How can a small helical protein cover a patch of greasy side chains while also satisfying the histidines and charged residues around it? That is the problem this site on the ascorbate-specific PTS system EIIA component from Holdemania poses for a 63-residue minibinder.

Target sequence: MEILKDIVDSKHYIFCEGFSDWTEAIKAAAAPLLAEGIIENTYVDAIIENVKEYGPYIIIAPEVAMPHSTLGGSGVHDTCISFMKTEKPVVFDPNDPTKNARLFFTLAATDNEKHLSNMVALAEFLLKEGAIEDLLKAKNADDLMKAHCKYSE

Starting binder: QYKIFRKVVKIAAREAKNALEKINPKLAKEADKILQKIENNPDLSDEELKKMMEELLEIMKKQ

Predicted complex (target, then binder):
Amino acid sequence: MEILKDIVDSKHYIFCEGFSDWTEAIKAAAAPLLAEGIIENTYVDAIIENVKEYGPYIIIAPEVAMPHSTLGGSGVHDTCISFMKTEKPVVFDPNDPTKNARLFFTLAATDNEKHLSNMVALAEFLLKEGAIEDLLKAKNADDLMKAHCKYSE
Amino acid sequence: QYKIFRKVVKIAAREAKNALEKINPKLAKEADKILQKIENNPDLSDEELKKMMEELLEIMKKQ
Repeated sequence: MEILKDIVDSKHYIFCEGFSDWTEAIKAAAAPLLAEGIIENTYVDAIIENVKEYGPYIIIAPEVAMPHSTLGGSGVHDTCISFMKTEKPVVFDPNDPTKNARLFFTLAATDNEKHLSNMVALAEFLLKEGAIEDLLKAKNADDLMKAHCKYSE
Repeated sequence: QYKIFRKVVKIAAREAKNALEKINPKLAKEADKILQKIENNPDLSDEELKKMMEELLEIMKKQ
């Protein structure tokens, strides 16, 4: 799976300044997928409601959020990952800065196997030494392609 | 070290358990065993966690 290349080829990326409200950040991160009809607003609403109910479980590392609903969720019509990077941290819990995020990987999957596969592929990419730091510096799609080439070997 | 893979596999195990509870309770128990291993063992290696994700994938294929 070539996460960054697919993001660039599909134009499922956003670079922006920031959000004072994490719910607006989740909506913005999902916007490319909403605009193409890949996901429905009910999917975005489900992500937000899950974070409100369970806390910011979507934060998988300092600086990194993985917005997604649960397995078996509805309102998804294709399998892909969308990317957003903010210049300012988005705060999910003002009492816990380890829950801040600047990188958002919104997961959409049409079935449970594809969903789990996306999670594995994303985790394997993010564990590559320097990958998160390079993404935090990225300003445009060319920078995403440079990171893709660098970490593809 | 942020233990990204542990966090991701734990999320996947919990979601698999919850998705299966109403469909196949035996498979939901298998997913729950994986979740409990992760919650009870903070020092699992990335290799061990990859094997657990593979087990989750096999569980989801059986449904």

Every structure and change in binding here is computed, not measured. Each round makes swaps in the working design, the best binder so far.

## Round 1

Is the p.Lys7Glu, p.Glu15Pro, p.Leu57Ile, p.Met60His variant a predicted improvement over the starting design?

Prediction: No, a large step backward. Pro15 forfeits glutamate's hydrogen bonds to target His68 and His115 and may distort the binder's first helix. His60 also loses target Leu71, so blame could be shared.

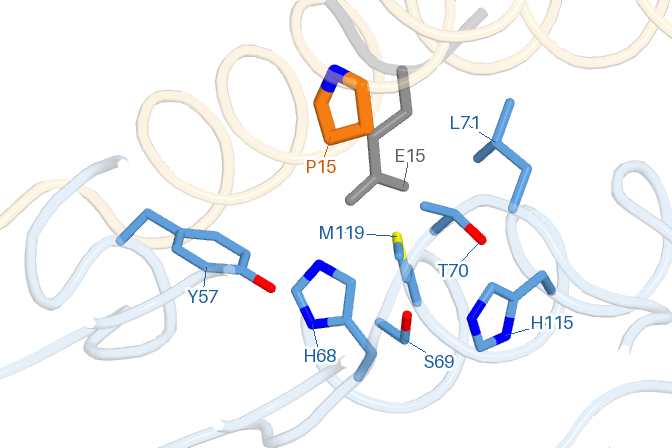
The p.Glu15Pro swap, old side chain gray and new orange, with target residues including His68 and His115 in blue. In every panel, a dashed line is a polar contact in that particular model; some don't hold up in repeat predictions, and the text doesn't count them.

## Round 2

With p.Leu57Ile and p.Met60Phe, would you expect a stronger or weaker binder?

Prediction: Stronger, and both swaps are kept. These third-helix positions retain their target partners: Glu113 and Leu116 for Ile57, and Leu71, Asn112 and Leu116 for Phe60. The fit may be snugger, but neither swap is tested alone.

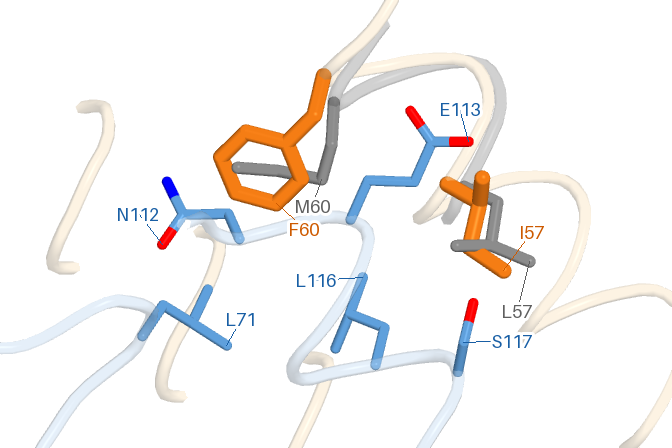
Swaps p.Met60Phe and p.Leu57Ile beside target Leu71, Asn112, Glu113 and Leu116.

## Round 3

Following p.Val8Ser, how does modelled binding compare with the working design's?

Prediction: It is far worse. Val8 nestles against target Ile60, Met119 and Ala123, which serine only grazes. A small polar group probably leaves this hydrophobic patch underfilled.

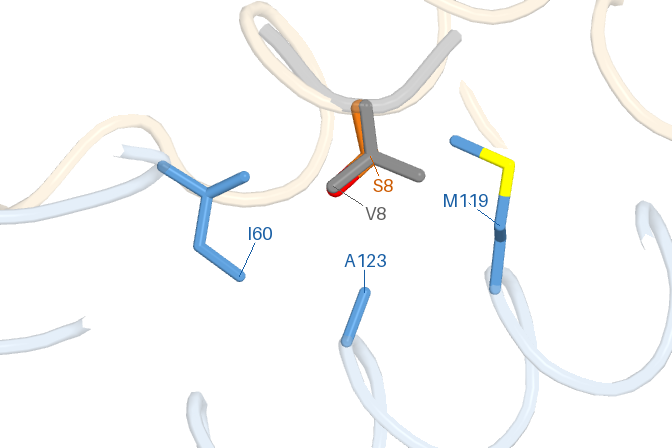
Swap p.Val8Ser among target Ile60, Met119 and Ala123.

## Round 4

Does p.Ala12Leu reduce predicted binding?

Prediction: Yes, sharply. Leucine keeps alanine's contact with target Met119 and adds target Leu116, but binder Tyr2, Met53 and Ile57 each lose a contact. Extra bulk may prop the interface open.

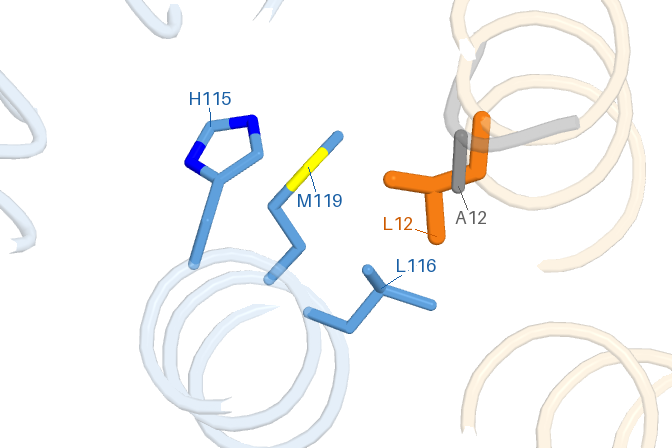
Swap p.Ala12Leu near target His115, Leu116 and Met119.

## Round 5

If the binder carried p.Met53Phe, would its computed binding strengthen?

Prediction: No, it would weaken. Both side chains rest on target Leu116 and Val120, so the contacts offer no explanation. Flexible methionine may fit better than a rigid ring.

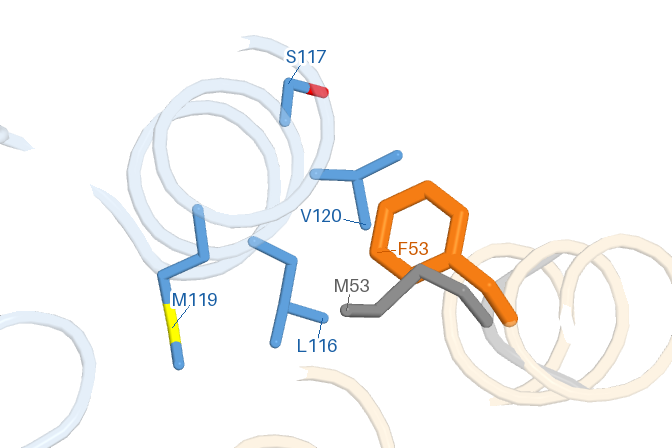
Swap p.Met53Phe beside target Leu116 and Val120.

## Round 6

Is predicted binding diminished in the p.Val8Glu, p.Lys50Arg, p.Ile57Leu, p.Lys61His variant?

Prediction: Yes, greatly. Glu8 hydrogen-bonds to target His68 but abandons target Ile60 and Ala123. The binder shifts, and its Ile4 loses target Ala123, Leu126 and Leu127. Charge in a hydrophobic patch is a plausible, unproven cause.

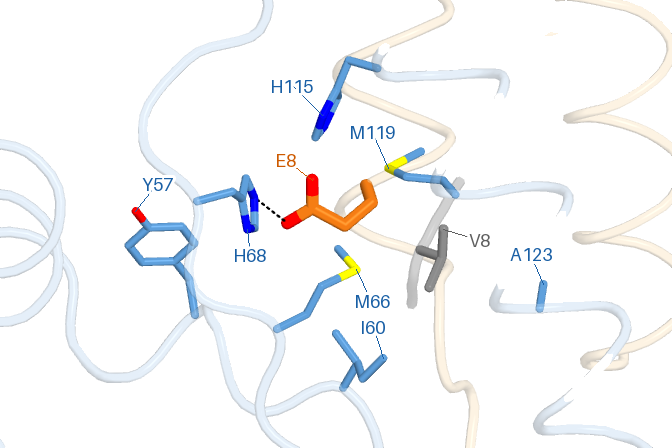
Swap p.Val8Glu with target Ile60, Met66, His68 and Met119.

## Round 7

Are p.Phe5Trp, p.Lys7Asn, p.Ile57Pro and p.Phe60Val together expected to improve on the working design?

Prediction: No, the variant is on par. Trp5 keeps phenylalanine's partners, while Asn7 removes a positive charge near target Lys99 and hydrogen-bonds to the backbone of target Ile60. Those gains may offset the reduced packing of Pro57 and Val60. None is kept.

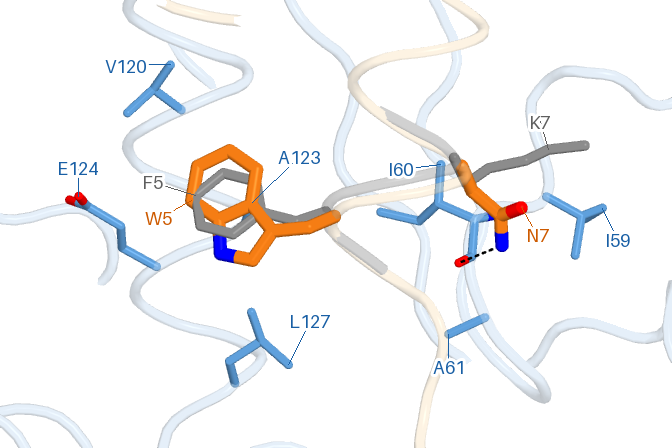
Swaps p.Phe5Trp and p.Lys7Asn with target Ile60, Val120 and Leu127.

## Round 8

Would p.Asp32Glu with p.Phe60Met make a stronger or weaker predicted binder?

Prediction: Neither; it is comparable, and the working design stands. Binder position 32, in the second helix, has no lasting target contact either way. Met60 keeps target Asn112 but loses Leu71 and Leu116, suggesting the ring is dispensable.

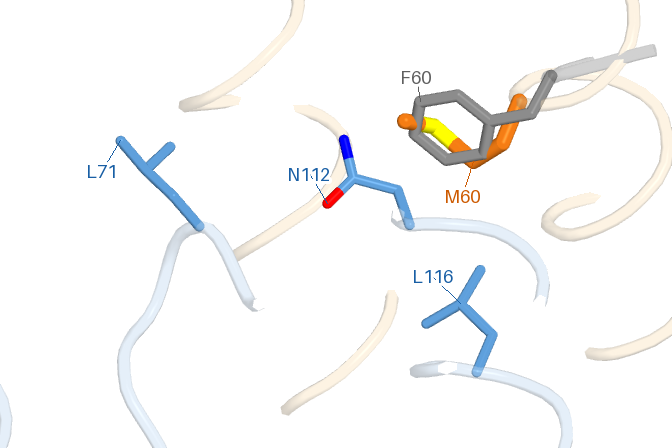
Swap p.Phe60Met near target Leu71, Asn112 and Leu116.

## Round 9

After p.Gln1Tyr, p.Ile11Ser, p.Ala16Ile and p.Asp46Leu, how does computed binding compare?

Prediction: It is much worse. Ser11 gives up isoleucine's packing against target Tyr57 and Met119, and binder Tyr2 loses the target loop from Ile60 to Pro62. New packing by Tyr1 on target Leu127 and by Ile16 on target Leu71 and Leu116 apparently cannot compensate.

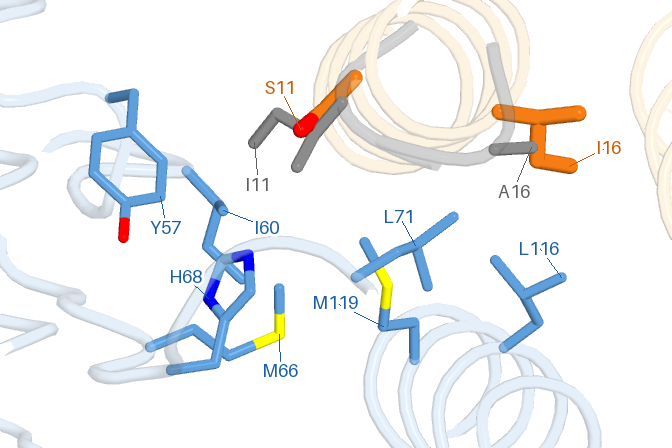
Swaps p.Ile11Ser and p.Ala16Ile with target Tyr57, Leu71, Leu116 and Met119.

## Round 10

Do p.Tyr2Val and p.Ala12Phe reduce modelled binding?

Prediction: Yes, severely. Val2 merely brushes the target loop where tyrosine lies. Phe12 reaches target Leu71, His115 and Leu116, yet binder Phe60 and Lys61 lose contacts, again suggesting crowding, though either swap could be responsible.

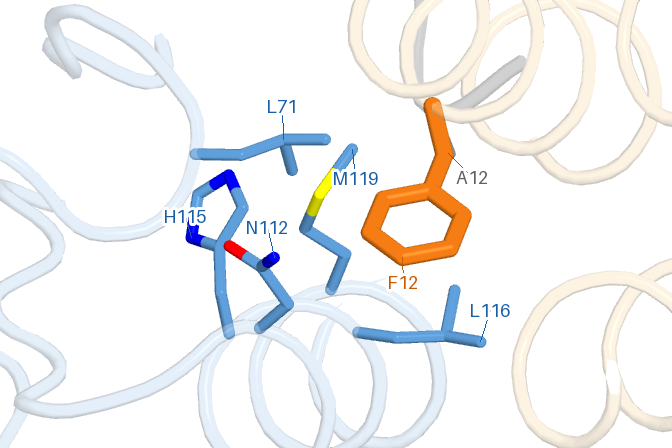
Swap p.Ala12Phe among target Leu71, His115, Leu116 and Met119.

## Round 11

If the binder carried p.Ala16Lys, would predicted binding get stronger?

Prediction: No, it would weaken. Alanine just skims target Leu71, whereas lysine hydrogen-bonds to target Asn112. Accommodating it may cost more than that bond repays: binder Glu15 loses target Leu71, and binder Tyr2 loses target Ile60.

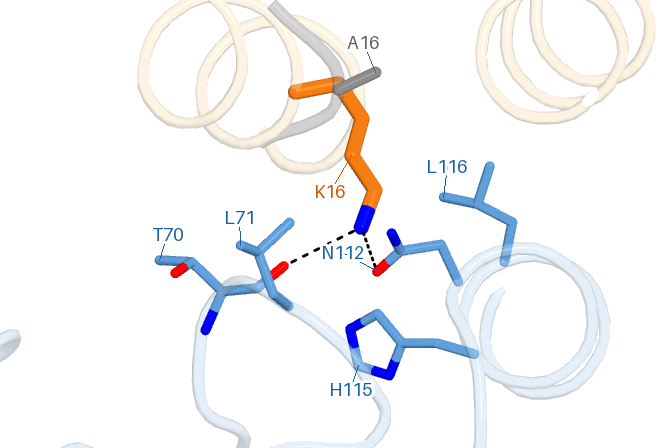
Swap p.Ala16Lys beside target Leu71 and Asn112.

## Round 12

Is computed binding diminished by p.Phe5Tyr, p.Ala12Ile, p.Glu15Met and p.Ala19Phe together?

Prediction: Yes, drastically. No reliable bound arrangement emerges, so the new contacts are unknown. Enlarging Ala12 and removing Glu15's hydrogen bonds to target His68 and His115 are both suspects.

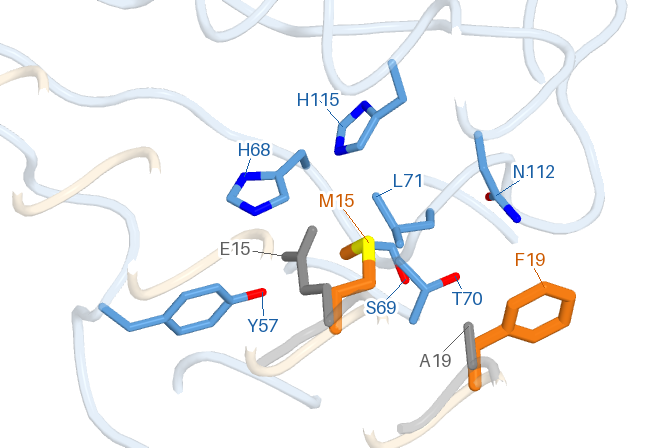
Swaps p.Glu15Met and p.Ala19Phe, overlaid on the earlier design's pose, near target His68, Leu71 and His115.

## Round 13

Is the p.Leu56Ala variant a predicted improvement?

Prediction: No, a step backward. Either residue scarcely reaches target Leu116, but binder Phe5 now loses target Val120, and binder Ala12 loses target Met119. Leu56 may brace the binder's helices in position.

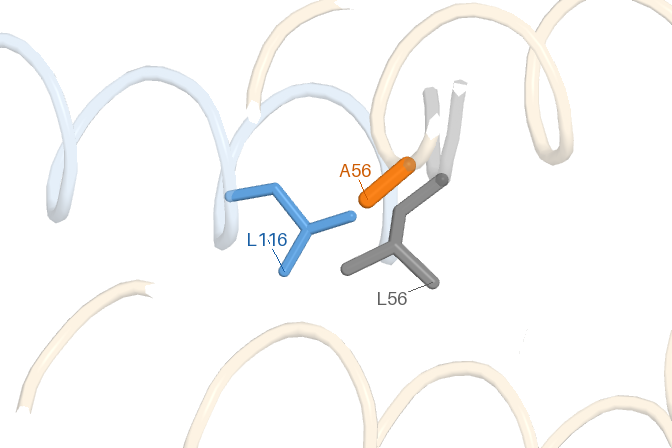
Swap p.Leu56Ala near target Leu116.

## Round 14

With p.Ala16Ser, would you expect a stronger or weaker binder?

Prediction: Stronger, and Ser16 joins the working design. Like alanine, serine grazes target Leu71, and it also brushes target Leu116, while binder Tyr2 loses some loop packing. These contacts do not explain the gain.

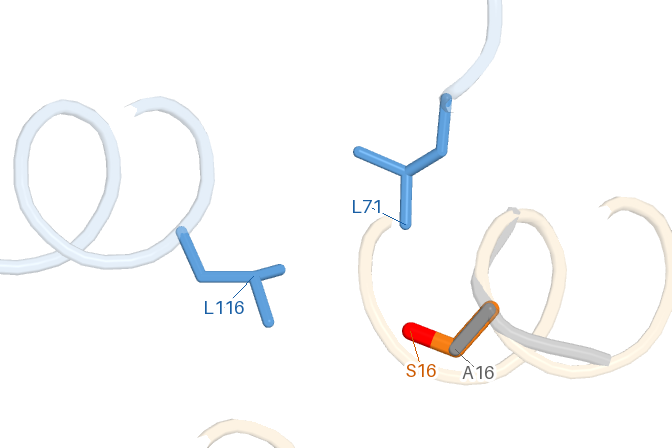
Swap p.Ala16Ser beside target Leu71 and Leu116.

## Round 15

Following p.Glu15Thr, how does modelled binding compare with the working design's?

Prediction: It is worse. Threonine preserves packing against target Thr70 and Leu71 but lacks the hydrogen bond to target His68, probably because it has neither glutamate's reach nor its carboxylate.

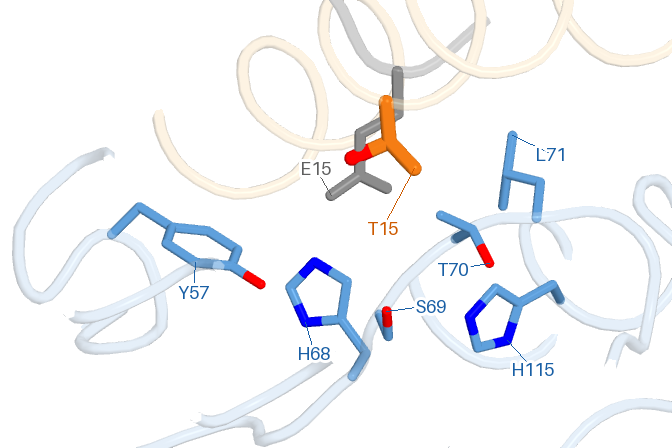
Swap p.Glu15Thr with target His68, Thr70 and Leu71.

## Round 16

Do p.Phe5Leu, p.Lys50Arg, p.Ile57Lys and p.Lys62Arg reduce predicted binding?

Prediction: No, they increase it, and all are carried forward. Lys57 keeps target Glu113 and Leu116 and adds a hydrogen bond to target Ser117; its greasy stem and charged tip seem suited to this mixed surface. Arg50 preserves the salt bridge to target Glu124, Leu5 makes lighter contact than phenylalanine, and Arg62 has no steady partner. No single swap can claim the gain.

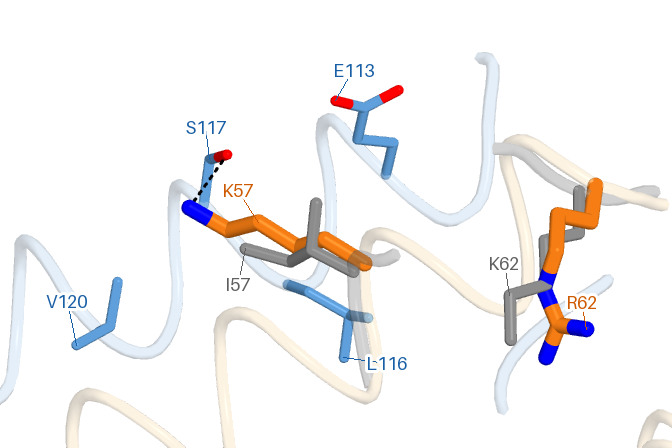
Swaps p.Ile57Lys and p.Lys62Arg with target Glu113, Leu116 and Ser117.

## Round 17

If the binder carried p.Ile4Leu, would computed binding strengthen?

Prediction: No, it would stay about the same, so Ile4 remains. Leucine holds target Ala61, Ala123 and Leu126, which seems sufficient, although it loses target Leu127 and binder Lys57 no longer packs against target Ser117.

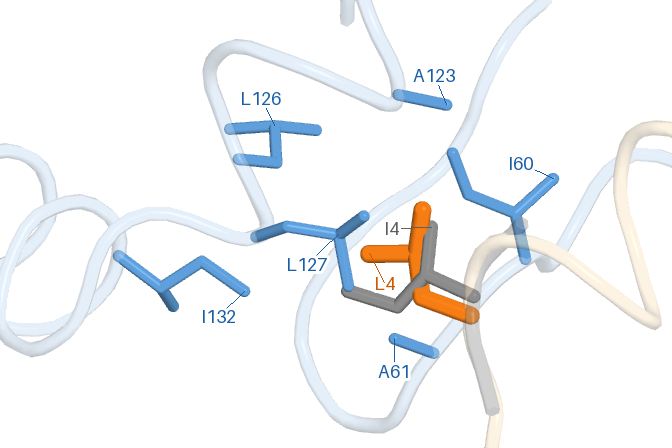
Swap p.Ile4Leu among target Ala61, Ala123, Leu126 and Leu127.

## Round 18

Is predicted binding diminished in the p.Leu5Phe, p.Leu56Gly variant?

Prediction: Yes, greatly. Phe5 restores fuller packing against target Val120, Ala123, Glu124 and Leu127, while position 56 still hardly meets target Leu116. Glycine is the likelier culprit, since it destabilizes helices and trimming Leu56 to alanine already hurts.

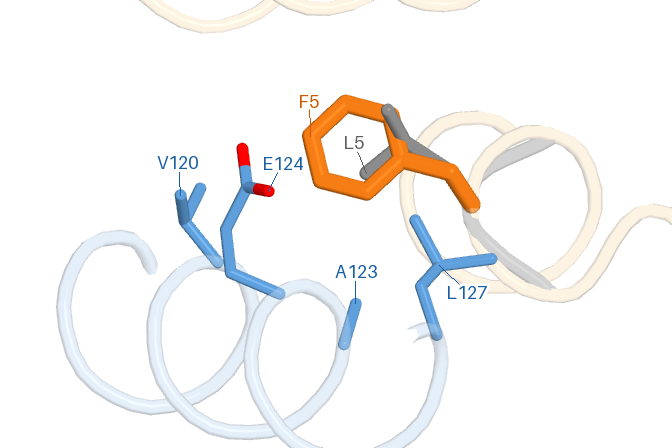
Swap p.Leu5Phe beside target Val120, Ala123, Glu124 and Leu127.

## What the target wants

The best design comes from round 16 and is predicted to bind far better than the start, with a confidently modelled interface. It carries p.Phe5Leu, p.Ala16Ser, p.Lys50Arg, p.Leu57Lys, p.Met60Phe and p.Lys62Arg.

Final binder: QYKILRKVVKIAARESKNALEKINPKLAKEADKILQKIENNPDLSDEELRKMMEELKEIFKRQ

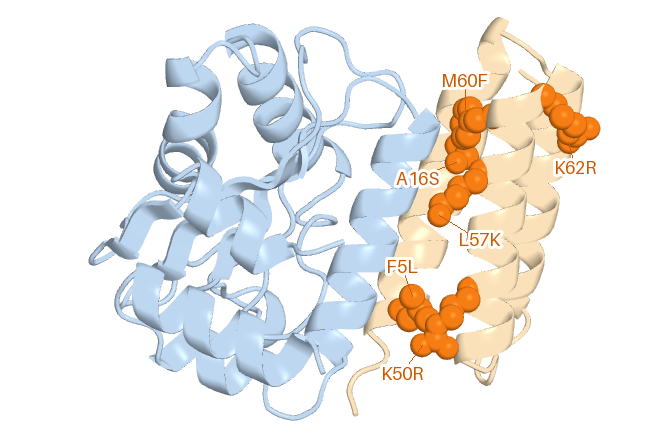
The final complex, target pale blue and binder pale orange, with side chains that differ from the start as orange spheres.

The predictions favor a first helix that lays aliphatic side chains at positions 4, 8 and 11 across the target's hydrophobic patch around Ile60, Met119 and Ala123. They also favor small residues at binder positions 12 (alanine) and 16 (serine), with Glu15 reaching target His68.

On the third helix, the favored combination has Met53 against target Leu116 and Val120, Leu56 as a likely brace, and Arg50, Lys57 and Lys61 facing target Glu124, Ser117 and Glu113. Binder positions 5 and 60 appear to accept several hydrophobic residues.

The predictions argue against polar residues at binder position 8, bulk at 12, lysine at 16, phenylalanine at 53, and shortening Glu15 or Leu56. Added contacts tend not to pay when they displace existing ones.